# Shaping an antibody against a DUF4065 protein

The target is a DUF4065 domain-containing protein from a Euryarchaeota archaeon: MPANPAIPTKHGSMSLEQLAEMQPGMARLMVEYSERFWILYYAAKAGNWPLAKYEHSEMMKLGQIVPIVRPKYADGMAEFEATHMEPLLAAITANDWPAFEHAYHEAIAGSDAMHDKFAKSFIRFRLPPEAPPWIEFDPNPRPRR

The starting binder is an antibody Fv: VH: EVQLQQSGPELVKPGASVKMSCKASGYTFTDSNMHWVKQKPGQGLEWIGYINPEFGTTKYNEKFKGKATLTSDKSSSTAYMELSSLTSEDSAVYYCARSASFDYWGQGTLVTVSA VL: DIVMTQSPATLSVTPGDRVSLSCRASQSVGNKLHWYRQKSHESPRLLIKYASILESGIPSRFSGSGSGSDFTLSINSVEPEDVGVYYCQNSGSTPYTFGSGTKLEIK

This is the structural model for those sequences.
Amino acid sequence: MPANPAIPTKHGSMSLEQLAEMQPGMARLMVEYSERFWILYYAAKAGNWPLAKYEHSEMMKLGQIVPIVRPKYADGMAEFEATHMEPLLAAITANDWPAFEHAYHEAIAGSDAMHDKFAKSFIRFRLPPEAPPWIEFDPNPRPRR
Amino acid sequence: EVQLQQSGPELVKPGASVKMSCKASGYTFTDSNMHWVKQKPGQGLEWIGYINPEFGTTKYNEKFKGKATLTSDKSSSTAYMELSSLTSEDSAVYYCARSASFDYWGQGTLVTVSA
Amino acid sequence: DIVMTQSPATLSVTPGDRVSLSCRASQSVGNKLHWYRQKSHESPRLLIKYASILESGIPSRFSGSGSGSDFTLSINSVEPEDVGVYYCQNSGSTPYTFGSGTKLEIK
Repeated sequence: MPANPAIPTKHGSMSLEQLAEMQPGMARLMVEYSERFWILYYAAKAGNWPLAKYEHSEMMKLGQIVPIVRPKYADGMAEFEATHMEPLLAAITANDWPAFEHAYHEAIAGSDAMHDKFAKSFIRFRLPPEAPPWIEFDPNPRPRR
Repeated sequence: EVQLQQSGPELVKPGASVKMSCKASGYTFTDSNMHWVKQKPGQGLEWIGYINPEFGTTKYNEKFKGKATLTSDKSSSTAYMELSSLTSEDSAVYYCARSASFDYWGQGTLVTVSA
Repeated sequence: DIVMTQSPATLSVTPGDRVSLSCRASQSVGNKLHWYRQKSHESPRLLIKYASILESGIPSRFSGSGSGSDFTLSINSVEPEDVGVYYCQNSGSTPYTFGSGTKLEIK
């Protein structure tokens, strides 16, 4: 094996070992995933379908990292995407709140089933009762004064 | 209006491959997955798989892994399915259908495998 | 694989009749059950999505009910244009699976 080359970064350099160690684990990926899942609900509920599509896409991007950094969870994530993320995408594309609401709550139940499957039954997603207060969800906000 | 326009019928010999197309219009191609469905004459429907055209990722019915290959081209808003090592069991109409609820279907592509 | 069982296989009716078509899943699919009608020489057409949601442009005489593993498509006054084969389809687990169909005929 060659010596660890120094890889230039904006603020210095890193070895390949340092770059590999910095890759996110499942827990870090799921913090962002769950926060985007929270925003996703209230975006769709407000009829802000572009925001809903954006959050859905960002969640799908996170899902593509899983088979790379955590191969153990790759098959479970793929099944969740096929059976829960796909119906959510369909509802978003159709701007269909009743279909979205049903798919969303089914996705929560699917998340519970996945946590049970991987012996993590102490983890349960709960939809917060309020939207994040720092995000504007109105798709047609009033102009600023 | 959403339309899915499929390529024309194919008459092919056993052992060959065929590649068919599904051109989408009336919506943003990358906003929905594209599914493929098989229907043998006088029989029911079988789901083959889907492609996510935004990311190029696929999910296959295990029965069709190795038989079907799904691809897409964002620039032409076209999804493709290739069937390999054709046998008489592959003679069918093949549909593309949009999204998880299959809310829009193409007109179908008839594939006939004949010696 | 989830097996979707439809009954009856064939249903012969008179226009104006109220009919119910049954679809049973071998295990729960939640509300991820869709209904299609396929007329002769045509592609299937979505009628009902997610068990009970009527697709835009479908006549209100069609309705769906049920959840989990037992589902019903109802037509409250059959019209001659309703002739065709009706399929239910599971999207709650992969592979997605279809029932064998119910053929609706006019006497």

The site is largely helical, with Glu79 and Glu86 on its central stretch, Lys53 to one side, and Asp96, His102 and Glu106 to the other. Antibody residues carry VH or VL, unmarked residues are the target's, and numbering is sequential along each chain. Every structure and outcome here is computed, and nothing is measured.

## Design 1

VH Asn33 hydrogen-bonds to Glu86, while VL Gly30 grazes Glu106 and VL Ser91 grazes Thr83. What follows from VH p.Asn33Asp with VL p.Gly30Ala/p.Ser91Asp?

Predicted affinity decreases sharply, and no reliable pose emerges. An aspartate beside Glu86 may be repelled, though the three replacements cannot be separated.

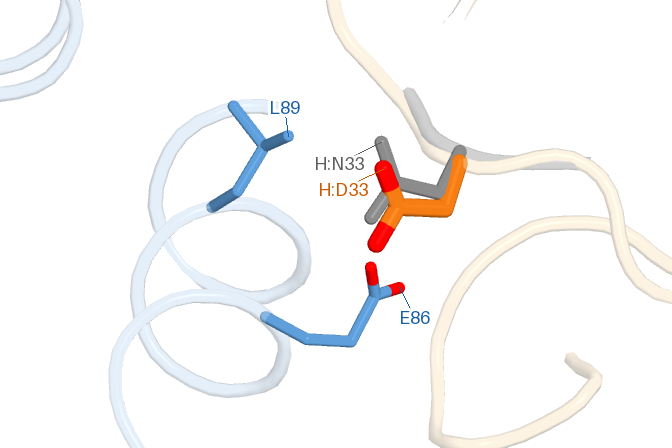
VH p.Asn33Asp is overlaid on the earlier pose, with the old side chain gray, the new orange, and target Glu86 and Leu89 blue. These views use one predicted model apiece and draw its polar contacts as dashes; a bond that most other predictions lack is treated as absent in the text.

## Design 2

VL Ser93 lightly brushes Glu79 and Thr83. Does the added methyl group of VL p.Ser93Thr matter?

It is predicted to be neutral and is not kept. Threonine remains just as peripheral, although a few contacts elsewhere lapse.

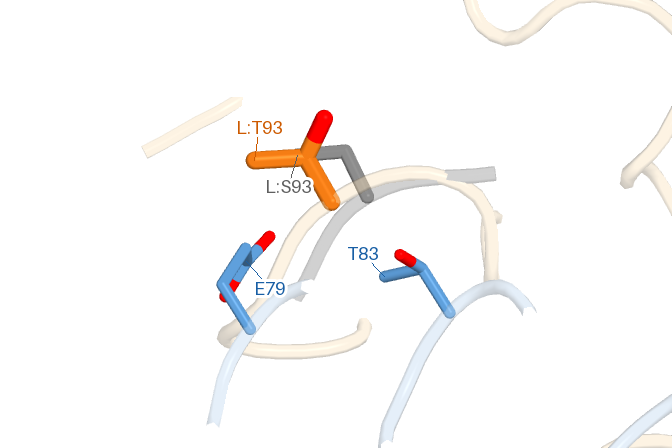
VL p.Ser93Thr appears with Glu79 and Thr83.

## Design 3

VL Lys32 forms a salt bridge with Glu106, VL Ser93 skims Glu79 and Thr83, and VL Thr94 hydrogen-bonds to Glu79 through backbone and side chain. How does VL p.Lys32Thr/p.Ser93Ala/p.Thr94Lys fare?

The calculation strongly disfavors it and leaves the pose uncertain. Disturbing two polar anchors together is a plausible cause.

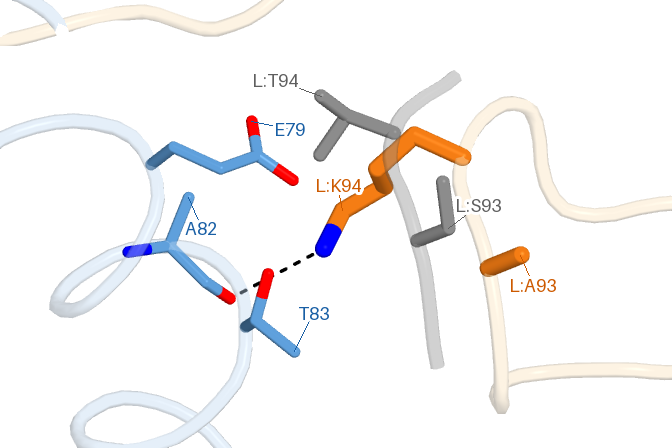
VL p.Ser93Ala/p.Thr94Lys is shown with Glu79, Ala82 and Thr83.

## Design 4

In CDR-H1, VH Ser32 hydrogen-bonds to target Thr93. What does VH p.Ser32Thr do?

The predicted effect is strongly negative, with no dependable pose. Threonine retains a hydroxyl, so the contacts do not explain this.

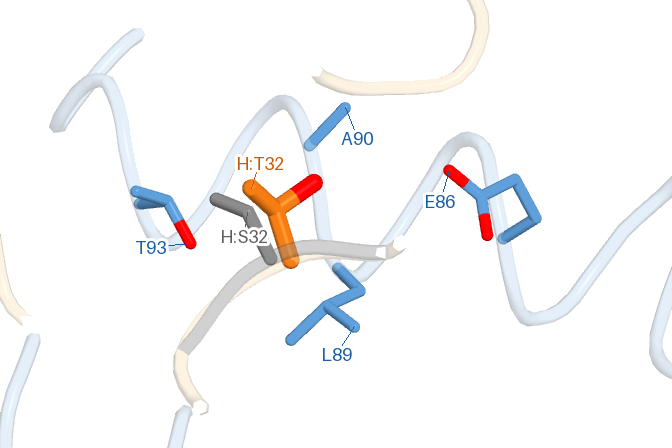
VH p.Ser32Thr is laid onto the earlier pose beside Glu86, Leu89, Ala90 and Thr93.

## Design 5

VL Tyr96, in CDR-L3, hydrogen-bonds to the backbone of Ala82. Can an amide do that job in VL p.Tyr96Gln?

By the model, this antibody is far less likely to bind, and its placement is unclear. Glutamine may lack the ring's reach and rigidity.

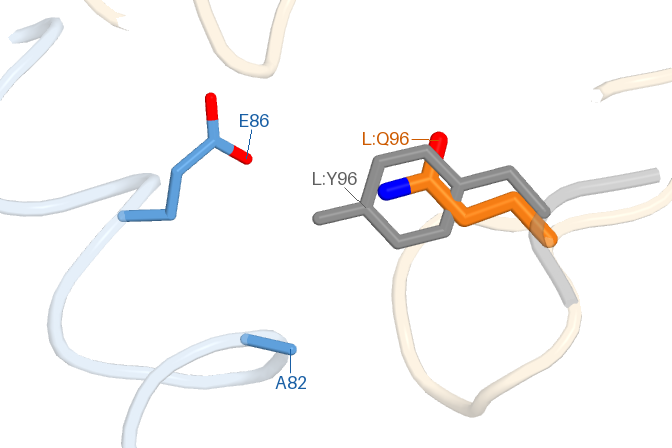
VL p.Tyr96Gln appears with Ala82 and Glu86.

## Design 6

VH Asn33 rests against Glu86 and hydrogen-bonds to it. What happens when VH p.Asn33Arg offers that acid a positive charge?

Predicted affinity decreases steeply, and no convincing pose forms. Despite the complementary charge, a long, strongly hydrated side chain may be hard to bury here.

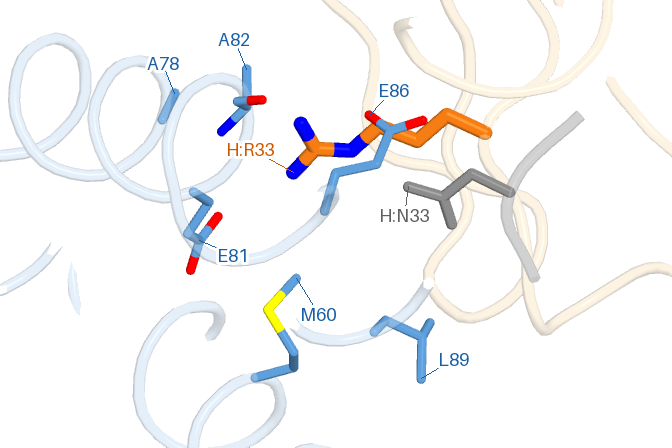
VH p.Asn33Arg is shown with target residues including Met60, Glu86 and Leu89.

## Design 7

VH Ser32 bonds to target Thr93, VL Tyr50 lies against Pro87 and Ala99, and VL Ile53 meets Pro98, Ala99 and His102. What comes of VH p.Ser32Leu with VL p.Tyr50Leu/p.Ile53Met?

Predicted affinity is essentially unchanged, so the start remains the working design. VH Leu32 nestles against Leu89, Ala90 and Thr93, and VL Met53 keeps the same neighbors. VL Leu50 loses Pro87, and the VH Asp31 salt bridge to Lys53 disappears. Gains and losses may cancel.

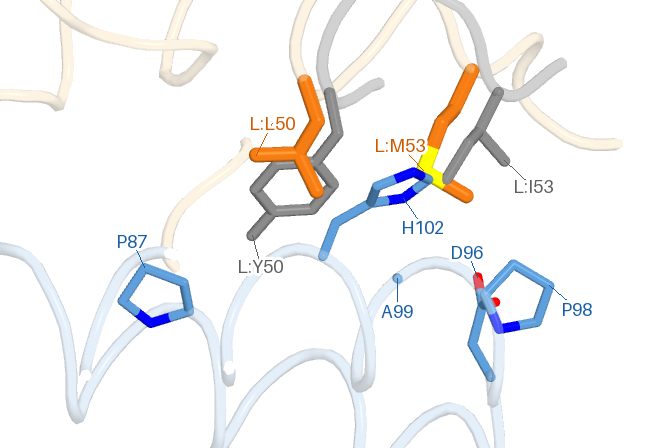
VL p.Tyr50Leu/p.Ile53Met appears with Pro87, Asp96, Pro98, Ala99 and His102.

## Design 8

VH Asp31 pairs with Lys53, VL Lys32 pairs with Glu106, and VL Tyr50 covers Pro87 and Ala99. Where does VH p.Asp31Arg with VL p.Lys32Leu/p.Tyr50Gly lead?

The combination is predicted to be highly deleterious and yields no trustworthy pose. Removing two salt bridges and a ring, while placing arginine near Lys53, probably costs too much.

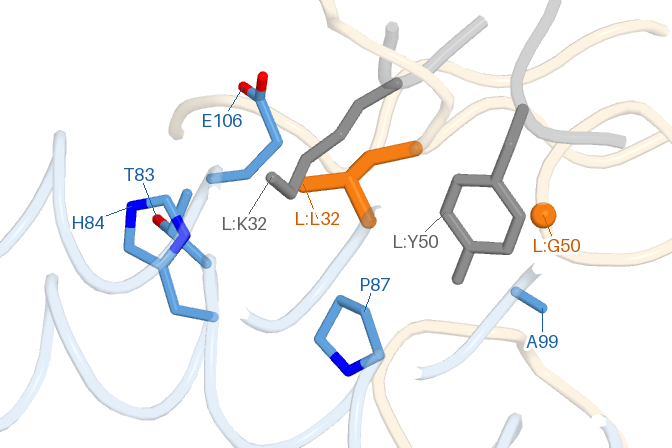
VL p.Lys32Leu/p.Tyr50Gly is shown with Thr83, His84, Pro87, Ala99 and Glu106.

## Design 9

From the framework, VL Lys49 forms a salt bridge with Asp96 in a target loop. How does VL p.Lys49Phe compare?

It is disfavored by the calculation, and the pose is unresolved. Phenylalanine cannot pair with an acid, which suggests that this bridge contributes.

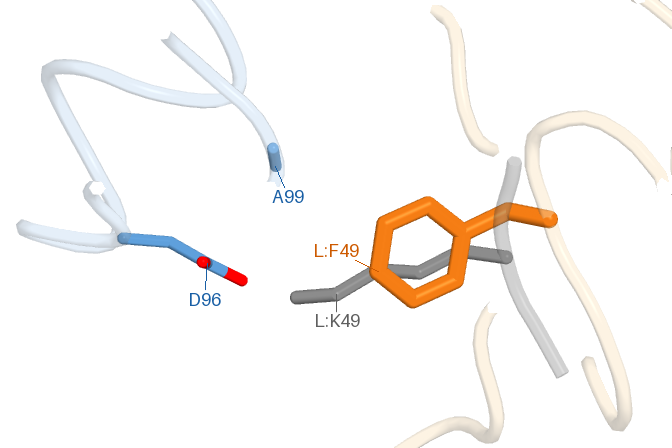
VL p.Lys49Phe appears with Asp96 and Ala99.

## Design 10

VL Thr94 holds Glu79 through packing and hydrogen bonds. What if VL p.Thr94Tyr puts the hydroxyl on a ring?

Binding becomes much less likely by the model, with no settled pose. Tyrosine probably carries its hydroxyl too far out to reproduce threonine's geometry.

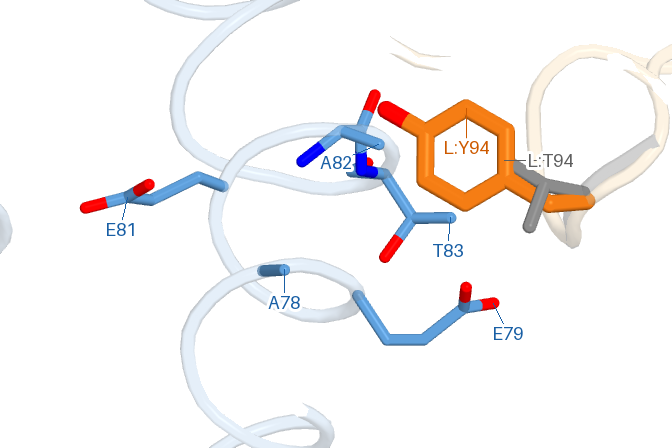
VL p.Thr94Tyr is overlaid on the earlier pose near Ala78, Glu79, Glu81, Ala82 and Thr83.

## Design 11

VH Glu54 pairs with Lys53 and bonds to Ser57. VH Ala100 touches Glu86 and Pro87, its backbone bonding to Glu86, while VL Asn31 skims His102 and Glu106. What results from VH p.Glu54Ser/p.Ala100Tyr with VL p.Asn31His?

Predicted affinity increases greatly, and all three replacements enter the working design. VH Tyr100 keeps alanine's contacts, VL His31 settles against His102, and VL Lys32 gains a hydrogen bond to His84. VH Ser54 has no lasting partner, and a few other VH contacts fade. Broader aromatic packing may outweigh the losses, but no single replacement can take the credit.

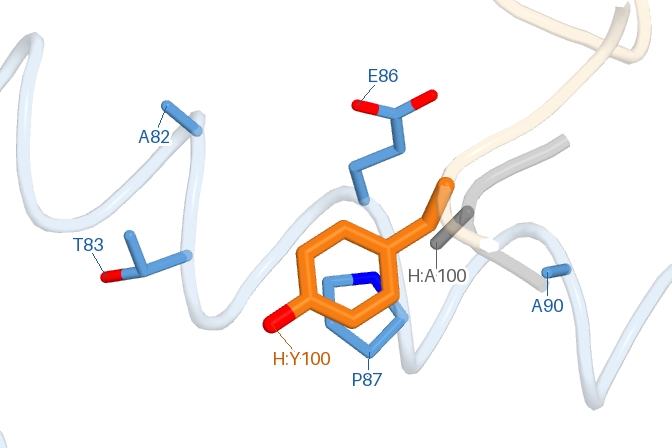
VH p.Ala100Tyr is shown with Ala82, Thr83, Glu86, Pro87 and Ala90.

## Design 12

VH Asn33 engages Glu86, VH Tyr100 meets Glu86 and Pro87, and VL His31 touches His102. How does VH p.Asn33Glu/p.Tyr100Ala with VL p.His31Asn turn out?

The predicted effect is large and negative. The antibody adopts a different pose, with VH Glu33 near the like-charged Glu79, VH Ala100 hardly engaged, and VL Asn31 bonded to the Gln64 backbone. Repulsion from Glu86 and the loss of two rings could both contribute.

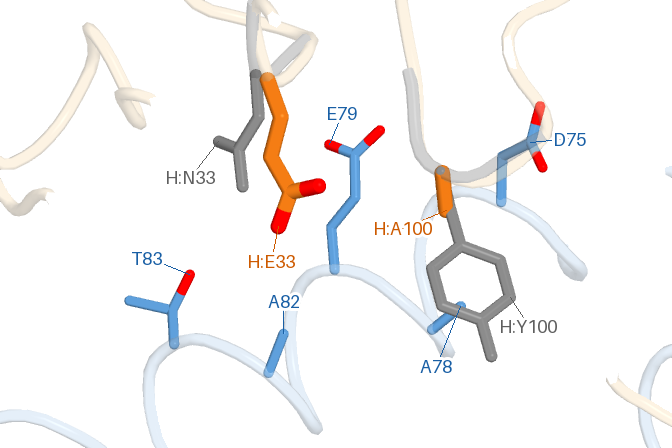
VH p.Asn33Glu/p.Tyr100Ala appears with Asp75, Ala78, Glu79, Ala82 and Thr83, the old binder laid onto the new pose.

## Design 13

VL Thr94 still hydrogen-bonds to Glu79 in the working design. Can another small polar residue serve, as in VL p.Thr94Asn?

The replacement is predicted to be severely deleterious, leaving no credible pose. Together with the tyrosine result, this suggests that threonine's exact shape matters.

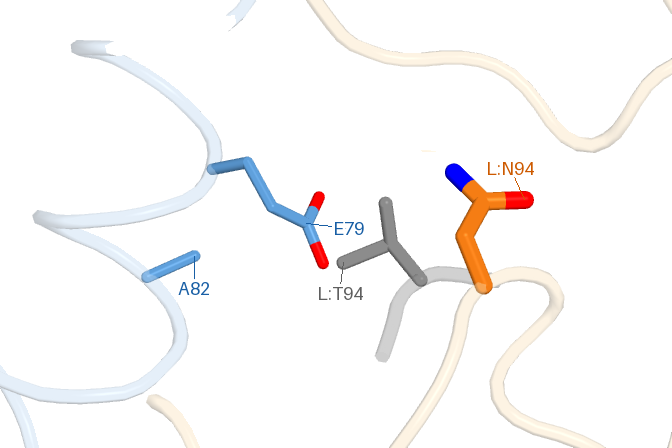
VL p.Thr94Asn is shown with Glu79 and Ala82.

## Design 14

VH Asn33 still offers its amide to Glu86. What is the effect of VH p.Asn33Phe?

The calculation favors it, and it joins the working design. The ring gives up the hydrogen bond but lies against Glu86 and Leu89, while VL Tyr50 picks up His102. Since every design with a charge at this position is disfavored, uncharged packing seems to suit it.

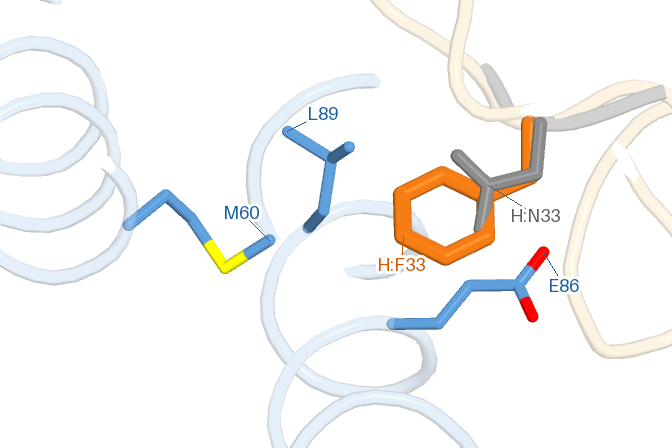
VH p.Asn33Phe appears with Met60, Glu86 and Leu89.

## Design 15

VH Asp31 pairs with Lys53, and its backbone bonds to target Thr93. VL His31 touches His102, while VL Lys32 bonds to His84 and the Thr83 backbone and leans on Glu106. What about VH p.Asp31Gln with VL p.His31Thr/p.Lys32Gln?

Predicted affinity decreases, so the working design stands. VL Thr31 gains hydrogen bonds to Glu106, but VH Gln31 merely rests on Lys53 and VL Gln32 loses His84. The new bonds apparently fail to repay the lost salt bridge and histidine contacts.

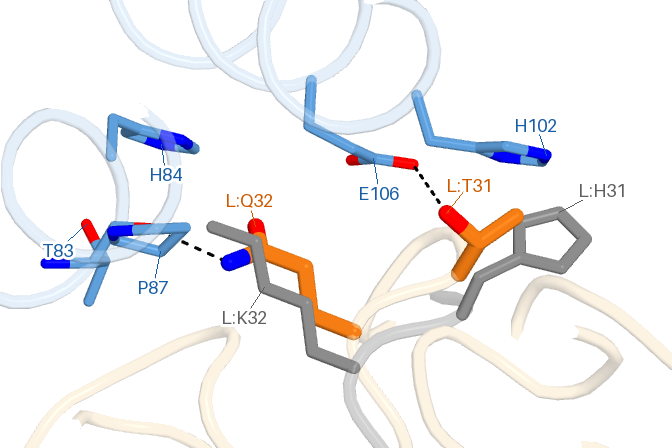
VL p.His31Thr/p.Lys32Gln is shown with Thr83, His84, Pro87, His102 and Glu106.

## What the target asks of a binder

Design 14 is the best overall and, by the model, far more likely to bind than the start. It carries VH p.Asn33Phe/p.Glu54Ser/p.Ala100Tyr and VL p.Asn31His.

Its sequence is: VH: EVQLQQSGPELVKPGASVKMSCKASGYTFTDSFMHWVKQKPGQGLEWIGYINPSFGTTKYNEKFKGKATLTSDKSSSTAYMELSSLTSEDSAVYYCARSYSFDYWGQGTLVTVSA VL: DIVMTQSPATLSVTPGDRVSLSCRASQSVGHKLHWYRQKSHESPRLLIKYASILESGIPSRFSGSGSGSDFTLSINSVEPEDVGVYYCQNSGSTPYTFGSGTKLEIK

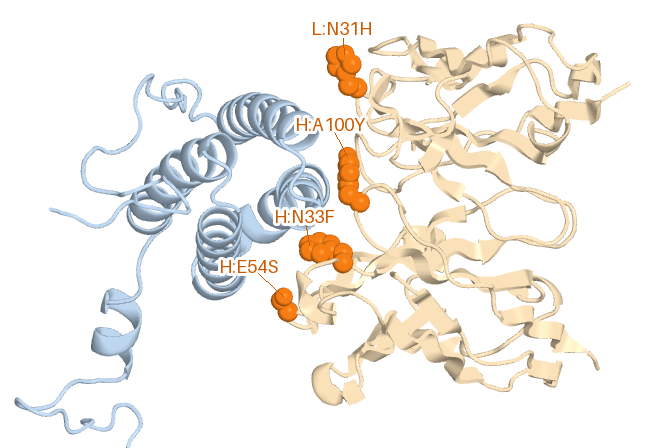
The final complex shows the target in pale blue, the binder in pale orange, and side chains changed from the start as orange spheres.

The predictions favor aromatic packing around Glu86, Pro87 and Leu89 from VH Phe33 and VH Tyr100, while VH His35 and the VH Tyr100 backbone supply hydrogen bonds to Glu86. Further rings flank this center: VH Phe55 against Met60, Lys61 and Gln64, and VL His31 and VL Tyr50 against His102. Of the retained replacements, only VH Phe33 shows its predicted benefit in isolation.

They also favor keeping precise polar partners: VL Thr94 for Glu79, VL Tyr96 for the Ala82 backbone, and VL Lys49 for Asp96. VH Asp31 and VL Lys32 look worth preserving too, though that evidence comes from combined replacements.

The calculations argue against a charge at VH position 33, and against assuming that a similar side chain is safe, since threonine at VH position 32 and asparagine at VL position 94 each carry a large predicted cost.